Student: The target is a DksA C4-type domain-containing protein from Paenibacillaceae.

Target sequence: MMHKQEELLQRFPWAESKDGNGCGRGHLAPCWCGDGWYTLIYSMFEEIENLFKAENRPMDIEVYEIKEKYGEMRVSIGSSLREVYNIVDTYEQRSSEVCEECGEKGKIRDNNGWLSAHCDSCYQKHIG

Starting antibody Fv: VH: QITLKESGPTLVKPTQTLTLTCTFSGFSRSRRVLLASWIRQPPGKALEWLASITRHDWKKYNPSLKSRLTVTKDTSKNQVVLTMTNMDPVDTATYYCARLDFGGKTYWGQGTLVTVSS VL: DIQMTQSPSSLSTSVGDRVTITCRASQDVGNELAWYQQKPGKAPKLLIYDATRLNSGVASRFSGSGSGTDFTFTISSLQPEDVATYFCQQEIPYHQTFGQGTKLEIK

Predicted structure:
């Protein structure tokens, strides 16, 4: 949803991609696959921002791409702070249990050969 | 440092079943294995993907070989196992295991040459 | 099933020259394309992922471009240690397909 992406970039302007490369299959950097992961992405960005504040460093970071891969959120990011990658890893792992569409508790599903994280209700819509 | 090692027989007779084991070592606690794959390369030829297994135990197979392949894992032993039935001389190849972690990194084993002949 | 067609099949050129290798997918693969280097008797080494992203520890003379169906791999200034076979790889939708390879040699 356009509102969710705009809200994230308004709150975290440092997360807007600067290299101009698009991701395949309609992904842009930063991309997200569905609005259901909005809270995950928001919390991840907030934790990263707090890390830079605690280190008393400017937001010298680039977010290249956020996309779904194998049913999980995948974040491509460049940073001089190694702790950023541990934060990212935590949220990527959590995404497999969060419905990509609605944000409720979900699990990895096979939708005609494509893996995705969905709750029961959203999954039923895809297979119907 | 993450390392992968393929183990199993190097010589197999036609019609026999091949079982190969990939053992992971040198764990990284900050990353999980997203995908483990088996890929083979006949001498002088292109790589051919055989099978993959995700950390959630989803399995995918090369459709042309699916009836002959089984991939499993044993996380307590850090192992991924490939079984390929009804081996034929055309299946002679170097067999690799590979592991994809997030961070964009893939790790490959050194490979094991499997020869199928009488 | 997605086929990857790689060109040229072999290339012989001089140290310091620019090298260009192309890969064409039979269907749109977005940016889900990787480039590998393989030396004789060795496992493949990942150079480029997501079409354009340089893998860590890989020399900056290597680069990738393209999206959709047409992809290009470039070595800006060939070095002696770059003698190898190079190939592309895609994995959509979880079915990995590899290009047939380009054998790169020095004149």
């Amino acid at each position: 949803m356009m509102h969710k992406q705009e809200e994230l970039l308004q709150r975290f302007p440092w997360a807007e991609s600067k290299d101009g490369n698009g991701c395949g299959r309609g992904h842009l950097a930063p991309c997200w696959c569905g609005d259901g992961w909005y809270t995950l992405i928001y919390s991840m960005f907030e934790e990263i921002e707090n890390l830079f504040k605690a280190e008393n460093r400017p937001m010298d970071i680039e977010v290249y791409e956020i996309k779904e891969k194998y049913g999980e959120m995948r974040v491509s990011i460049g940073s001089s702070l190694r702790e950023v990658y541990n934060i990212v890893d935590t949220y990527e792992q959590r995404s497999s249990e969060v419905c990509e569409e609605c944000g409720e508790k979900g699990k990895i599903r096979d939708n005609n050969g494509w893996l995705s994280a969905h709750c029961d209700s959203c999954y039923q819509k895809h297979i119907g | 440092q993450i390392t992968l090692k393929e183990s199993g027989p190097t010589l197999v007779k036609p019609t026999q079943t091949l079982t190969l084991t990939c053992t992971f070592s040198g764990f990284s606690r900050s990353r999980r294995v997203l995908l483990a794959s088996w890929i083979r390369q006949p001498p002088g030829k292109a790589l051919e993907w055989l099978a993959s297994i995700t950390r959630h135990d989803w399995k995918k197979y090369n459709p042309s070989l699916k009836s002959r392949l089984t991939v499993t894992k044993d996380t307590s032993k850090n192992q991924v196992v490939l079984t390929m039935t009804n081996m034929d001389p055309v299946d002679t190849a170097t067999y690799y295991c590979a592991r994809l972690d997030f961070g964009g990194k893939t790790y490959w084993g050194q490979g094991t040459l499997v020869t199928v002949s009488s | 099933d997605i086929q990857m067609t790689q060109s040229p099949s072999s290339l012989s050129t001089s140290v310091g020259d620019r090298v260009t290798i192309t890969c064409r997918a039979s269907q749109d693969v977005g940016n889900e394309l990787a480039w590998y280097q393989q030396k004789p008797g060795k496992a493949p080494k990942l150079l480029i992922y997501d079409a354009t992203r340089l893998n860590s520890g890989v020399a900056s003379r290597f680069s990738g471009s393209g999206s959709g169906t047409d992809f290009t791999f470039t070595i800006s200034s060939l070095q002696p240690e770059d003698v190898a076979t190079y190939f592309c790889q895609q994995e959509i939708p979880y079915h990995q397909t590899f290009g047939q390879g380009t054998k790169l040699e020095i004149k």

All structures and binding outcomes here are computed predictions, not measurements.

What does HC p.Arg55Leu do, numbering each chain sequentially?

Tutor: HC Arg55, in CDR-H2, forms a salt bridge with target Glu72 and a hydrogen bond to target Ser96. With leucine, predicted binding is reduced, so the start remains the reference. No reliable pose emerges, but leucine can make neither polar contact, which probably explains the loss.

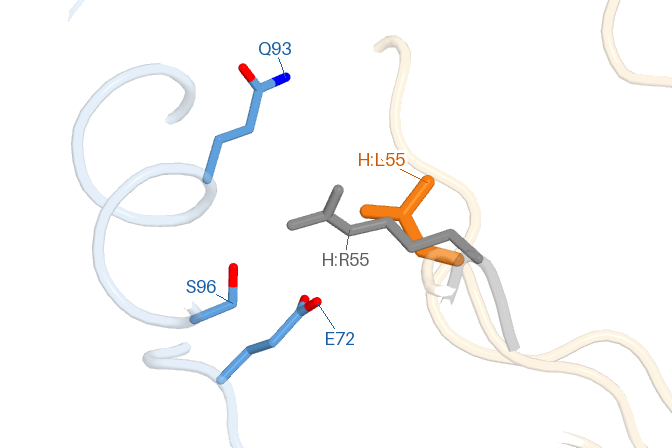
HC p.Arg55Leu, with the old side chain gray, the new one orange, and target Glu72, Gln93 and Ser96 blue. In every panel, a dashed line is a polar contact in that particular model; the text follows the consensus of the predictions, so the two can differ.

Student: What about HC p.Phe102Gly?

Tutor: This CDR-H3 phenylalanine rests against target Glu92. The variant is far superior by the score and becomes the reference. The glycine backbone hydrogen-bonds to target Arg74. HC Arg31, Arg32 and Thr54 gain contacts with target Tyr85, Asp89 and Tyr70, respectively, while HC Leu34 leaves that last tyrosine. Removing the ring may let the loops settle closer.

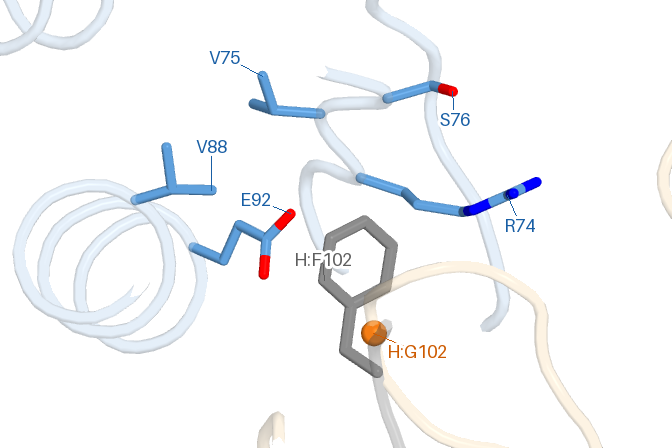
HC p.Phe102Gly near target Arg74, Ser76 and Glu92.

Student: How does HC p.Arg31Asp fare?

Tutor: In CDR-H1, HC Arg31 lies against target Tyr85 and pairs with target Asp89 and Glu92. Aspartate makes the design much less likely to bind, by the model. Its placement is uncertain, but an acid facing these carboxylates would presumably be repelled.

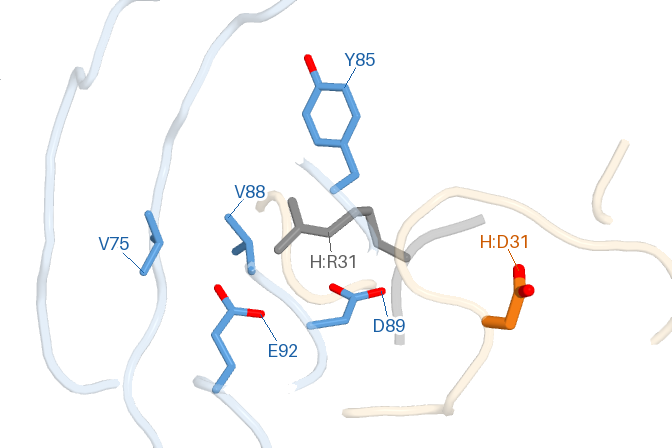
HC p.Arg31Asp, overlaid on the reference pose, with target Tyr85, Asp89 and Glu92.

Student: And HC p.Leu35His, in the same loop?

Tutor: HC Leu35 sits against target Tyr70. Predicted binding is greatly reduced, with no dependable pose. A polar imidazole may be a poor replacement for a hydrophobic side chain beside that ring.

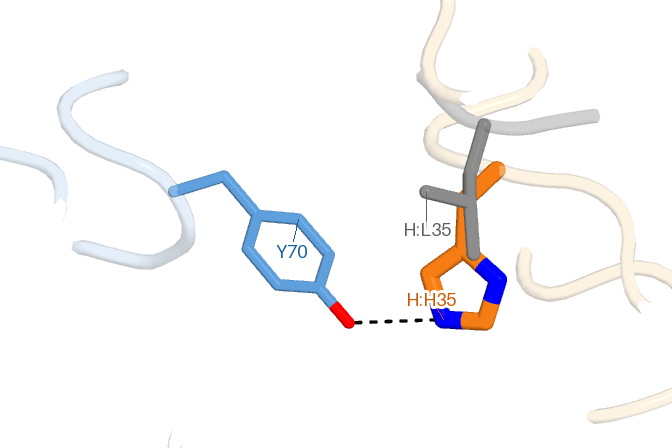
HC p.Leu35His beside target Tyr70.

Student: What happens with HC p.Arg31Glu?

Tutor: This again replaces the arginine that bridges to target Asp89 and Glu92. The result is expected to be a much weaker binder and cannot be placed confidently. Both acids fare badly, suggesting that charge matters more than their difference in length.

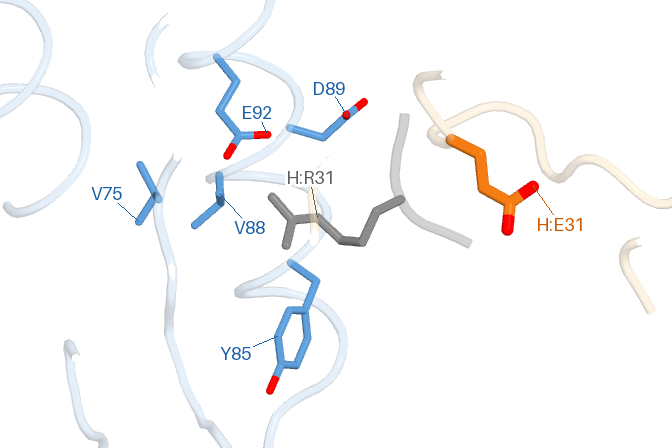
HC p.Arg31Glu with target Tyr85, Asp89 and Glu92.

Student: On the light chain, what does LC p.Arg53Met do?

Tutor: LC Arg53, in CDR-L2, forms a salt bridge with target Asp19 and leans on target Tyr64. Methionine is inferior by the score. It keeps the tyrosine contact but has no charge to offer the aspartate. Other contacts shift, including a new bridge from LC Asp50 to target Lys67, apparently without compensating.

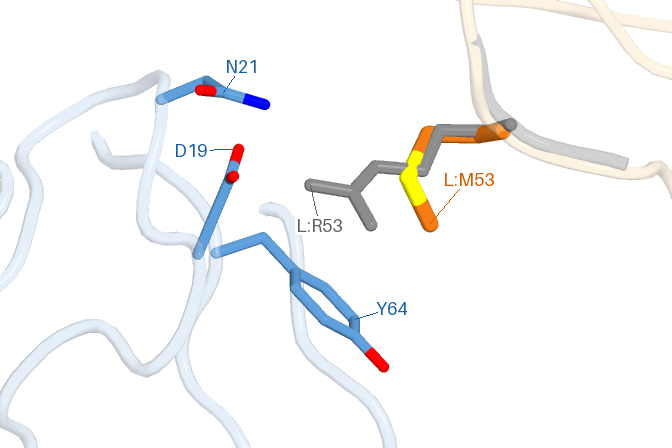
LC p.Arg53Met near target Asp19, Asn21 and Tyr64.

Student: How about LC p.Tyr94Phe?

Tutor: This CDR-L3 tyrosine nestles against target Tyr70 and Trp114 and hydrogen-bonds to the backbone of target Leu115. Predicted binding is reduced in this round. Phenylalanine touches target Tyr70 and Leu115, but the hydrogen bond is gone, so the missing hydroxyl is a likely cause.

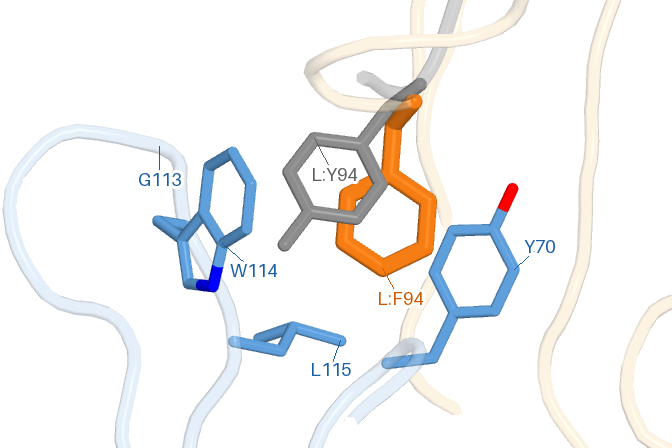
LC p.Tyr94Phe among target Tyr70, Trp114 and Leu115.

Student: And serine there, LC p.Tyr94Ser?

Tutor: It replaces the ring lying against target Tyr70 and Trp114. By the model, this variant is far less likely to bind. No trustworthy pose results. Serine has a hydroxyl, but is probably too short to reach the same partner or fill the ring's space.

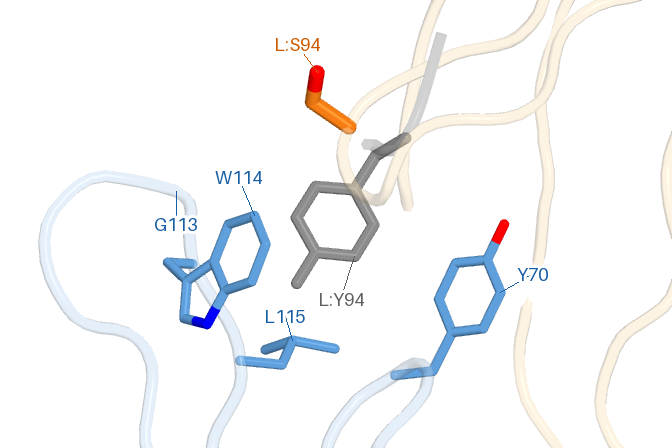
LC p.Tyr94Ser, overlaid on the reference pose, with target Tyr70, Trp114 and Leu115.

Student: What comes of HC p.Thr54Ile + LC p.Pro93Leu?

Tutor: HC Thr54 contacts target Tyr70, while LC Pro93 only grazes target Tyr70 and Trp114. The pair is far inferior by the score, and its pose is unresolved. Larger side chains might crowd the tyrosine, or losing proline might loosen CDR-L3, but neither substitution can be blamed alone.

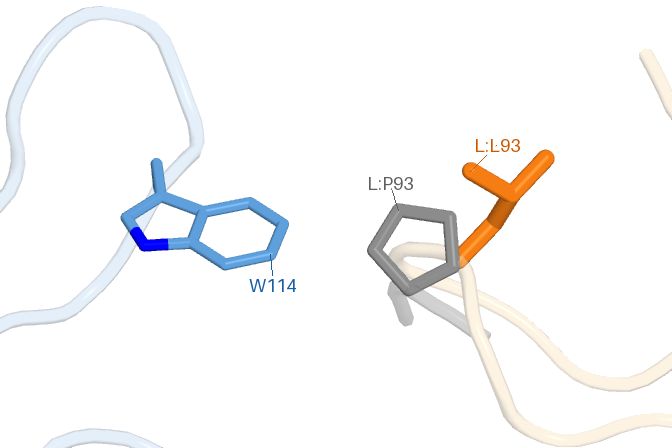
LC p.Pro93Leu, overlaid on the reference pose, beside target Trp114.

Student: And HC p.Arg32Glu + LC p.Tyr94Trp?

Tutor: HC Arg32 forms salt bridges with target Glu72 and Glu92 and also contacts target Met73, Asp89 and Gln93. LC Tyr94 engages target Tyr70, Trp114 and Leu115. Predicted binding is sharply reduced, leaving no reliable pose. Charge repulsion and an oversized ring are both plausible, and this round cannot separate them.

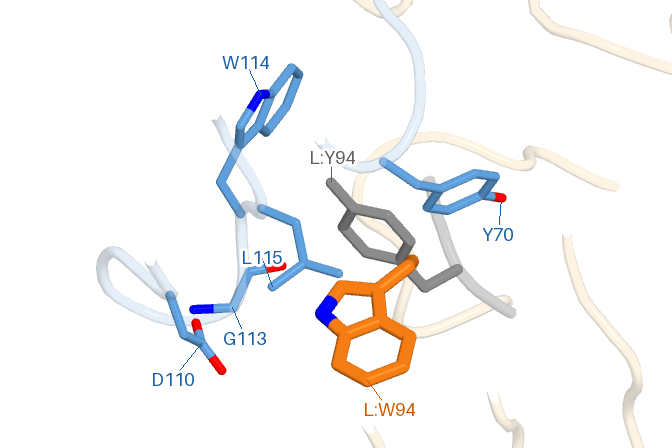
LC p.Tyr94Trp with target Tyr70, Trp114 and Leu115.

Student: What does LC p.Tyr94Ala give?

Tutor: The tyrosine supplies aromatic contacts and the bond to the target Leu115 backbone. With alanine, the design is expected to be a far weaker binder. Its pose is uncertain, but both small residues cost more than phenylalanine, which suggests the ring itself matters.

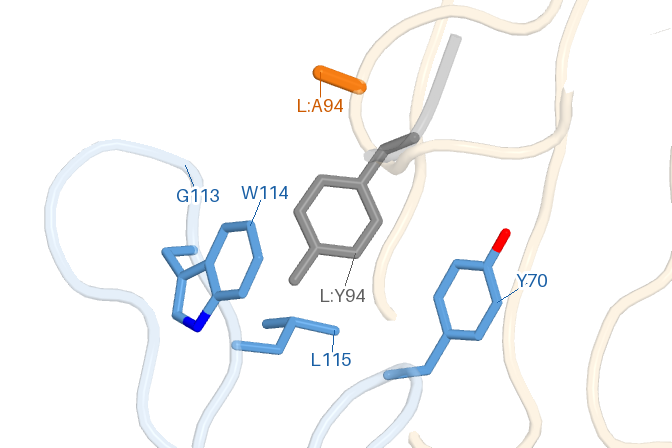
LC p.Tyr94Ala, overlaid on the reference pose, with target Tyr70, Trp114 and Leu115.

Student: How does HC p.Gly102Tyr compare?

Tutor: HC Gly102 hydrogen-bonds through its backbone to target Arg74. Tyrosine is far inferior by the score. It hydrogen-bonds to target Glu72 and meets target Glu92, but HC Arg31 loses target Tyr85 and its bridge to target Glu92. Like phenylalanine, it may keep CDR-H1 from seating well on the target's helix.

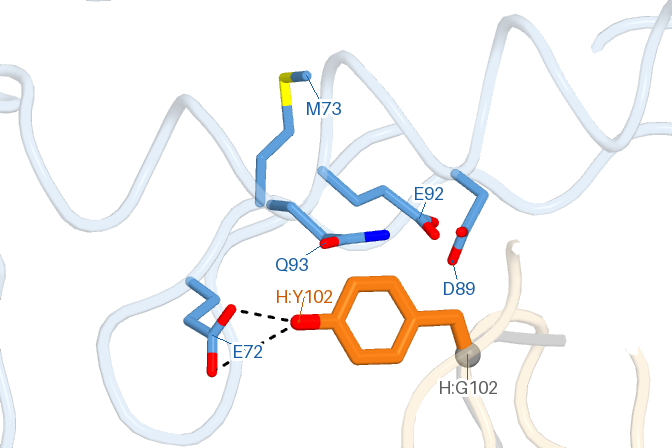
HC p.Gly102Tyr near target Glu72, Asp89 and Glu92.

Student: What about HC p.Trp58Phe + HC p.Gly103Asp?

Tutor: HC Trp58, in CDR-H2, hydrogen-bonds to target Asp110 and touches target Leu115. The HC Gly103 backbone bonds to target Arg74. Predicted binding is improved, and this becomes the reference. HC Phe58 lies across target Ile108, Arg109, Asp110 and Leu115, while HC Asp103 only brushes target Arg74. CDR-H1 trades some contacts, and HC Lys60 gains a bridge to target Asp110. The smaller ring may fit these strands better, though neither substitution is isolated.

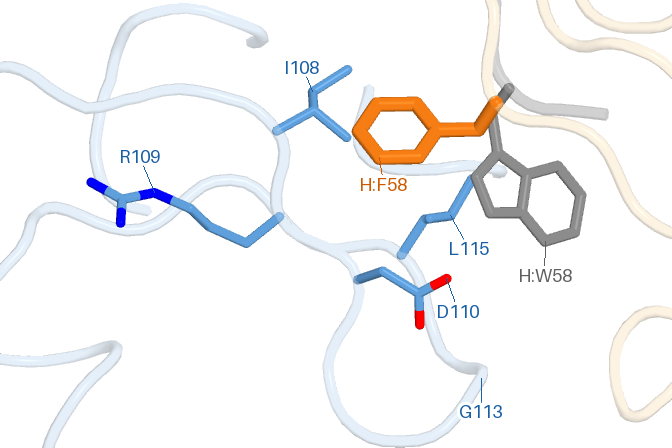
HC p.Trp58Phe with target Ile108, Arg109, Asp110 and Leu115.

Student: And HC p.Lys60Tyr?

Tutor: Besides that salt bridge, HC Lys60 hydrogen-bonds to the backbone of target Gly113. The variant is expected to be a stronger binder and becomes the reference. Yet tyrosine only skims target Leu115, so its own contacts do not explain the gain. The effect may be indirect, since HC Arg31 gains contacts with target Asp89, and LC Pro93 with target Tyr70.

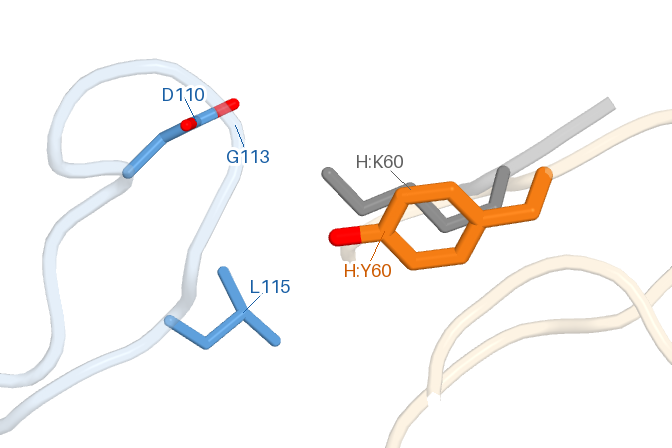
HC p.Lys60Tyr near target Asp110, Gly113 and Leu115.

Student: What does HC p.Phe58Pro do?

Tutor: HC Phe58 covers target Ile108, Arg109, Asp110 and Leu115. With proline the design is less likely to bind, by the model, so the reference stands. Of those partners only Leu115 remains, and LC Tyr94 loses its bond to that residue's backbone. Proline probably covers too little surface and may reshape the loop.

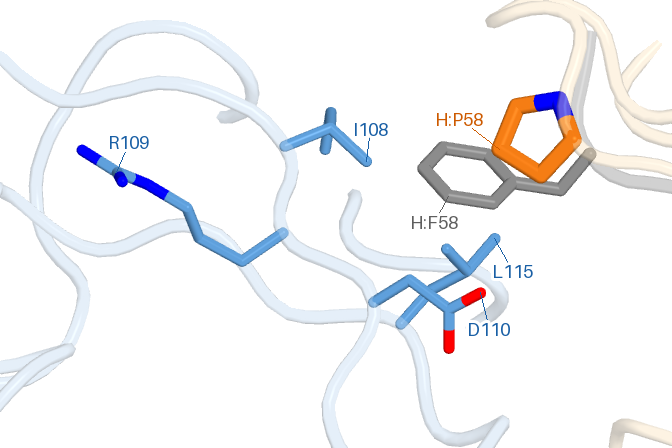
HC p.Phe58Pro with target Ile108, Arg109, Asp110 and Leu115.

Student: Which design ranks highest overall?

Tutor: The one carrying HC p.Trp58Phe + HC p.Lys60Tyr + HC p.Phe102Gly + HC p.Gly103Asp. It is far superior to the start by the score, and its interface is predicted with moderate confidence.

Its sequence: VH: QITLKESGPTLVKPTQTLTLTCTFSGFSRSRRVLLASWIRQPPGKALEWLASITRHDFKYYNPSLKSRLTVTKDTSKNQVVLTMTNMDPVDTATYYCARLDGDGKTYWGQGTLVTVSS VL: DIQMTQSPSSLSTSVGDRVTITCRASQDVGNELAWYQQKPGKAPKLLIYDATRLNSGVASRFSGSGSGTDFTFTISSLQPEDVATYFCQQEIPYHQTFGQGTKLEIK

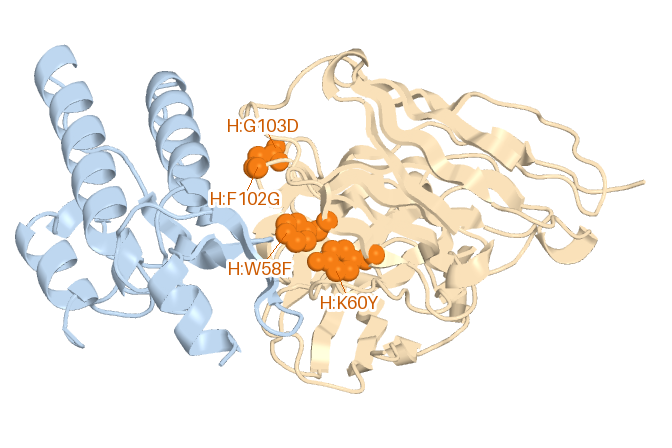
The whole final complex, with the target pale blue, the binder pale orange and side chains that differ from the start as orange spheres.

Student: So what does this target want from a binder?

Tutor: The predictions favor arginines at HC 31, 32 and 55, facing the acidic patch of target Glu72, Asp89 and Glu92, although HC 32 changes only as part of a pair. They also prefer arginine to methionine at LC 53. Around target Tyr70, they favor hydrophobic leucine at HC 35 and tyrosine at LC 94, apparently for both ring and hydroxyl. An aromatic residue at HC 58 suits the strands bearing target Ile108 and Leu115, tyrosine outranks lysine at HC 60 for unclear reasons, and HC 102 does best as glycine.

They argue against acids at HC 31, histidine at HC 35, leucine at HC 55, proline at HC 58, small residues at LC 94 and bulky rings at HC 102, even when those rings make contacts of their own.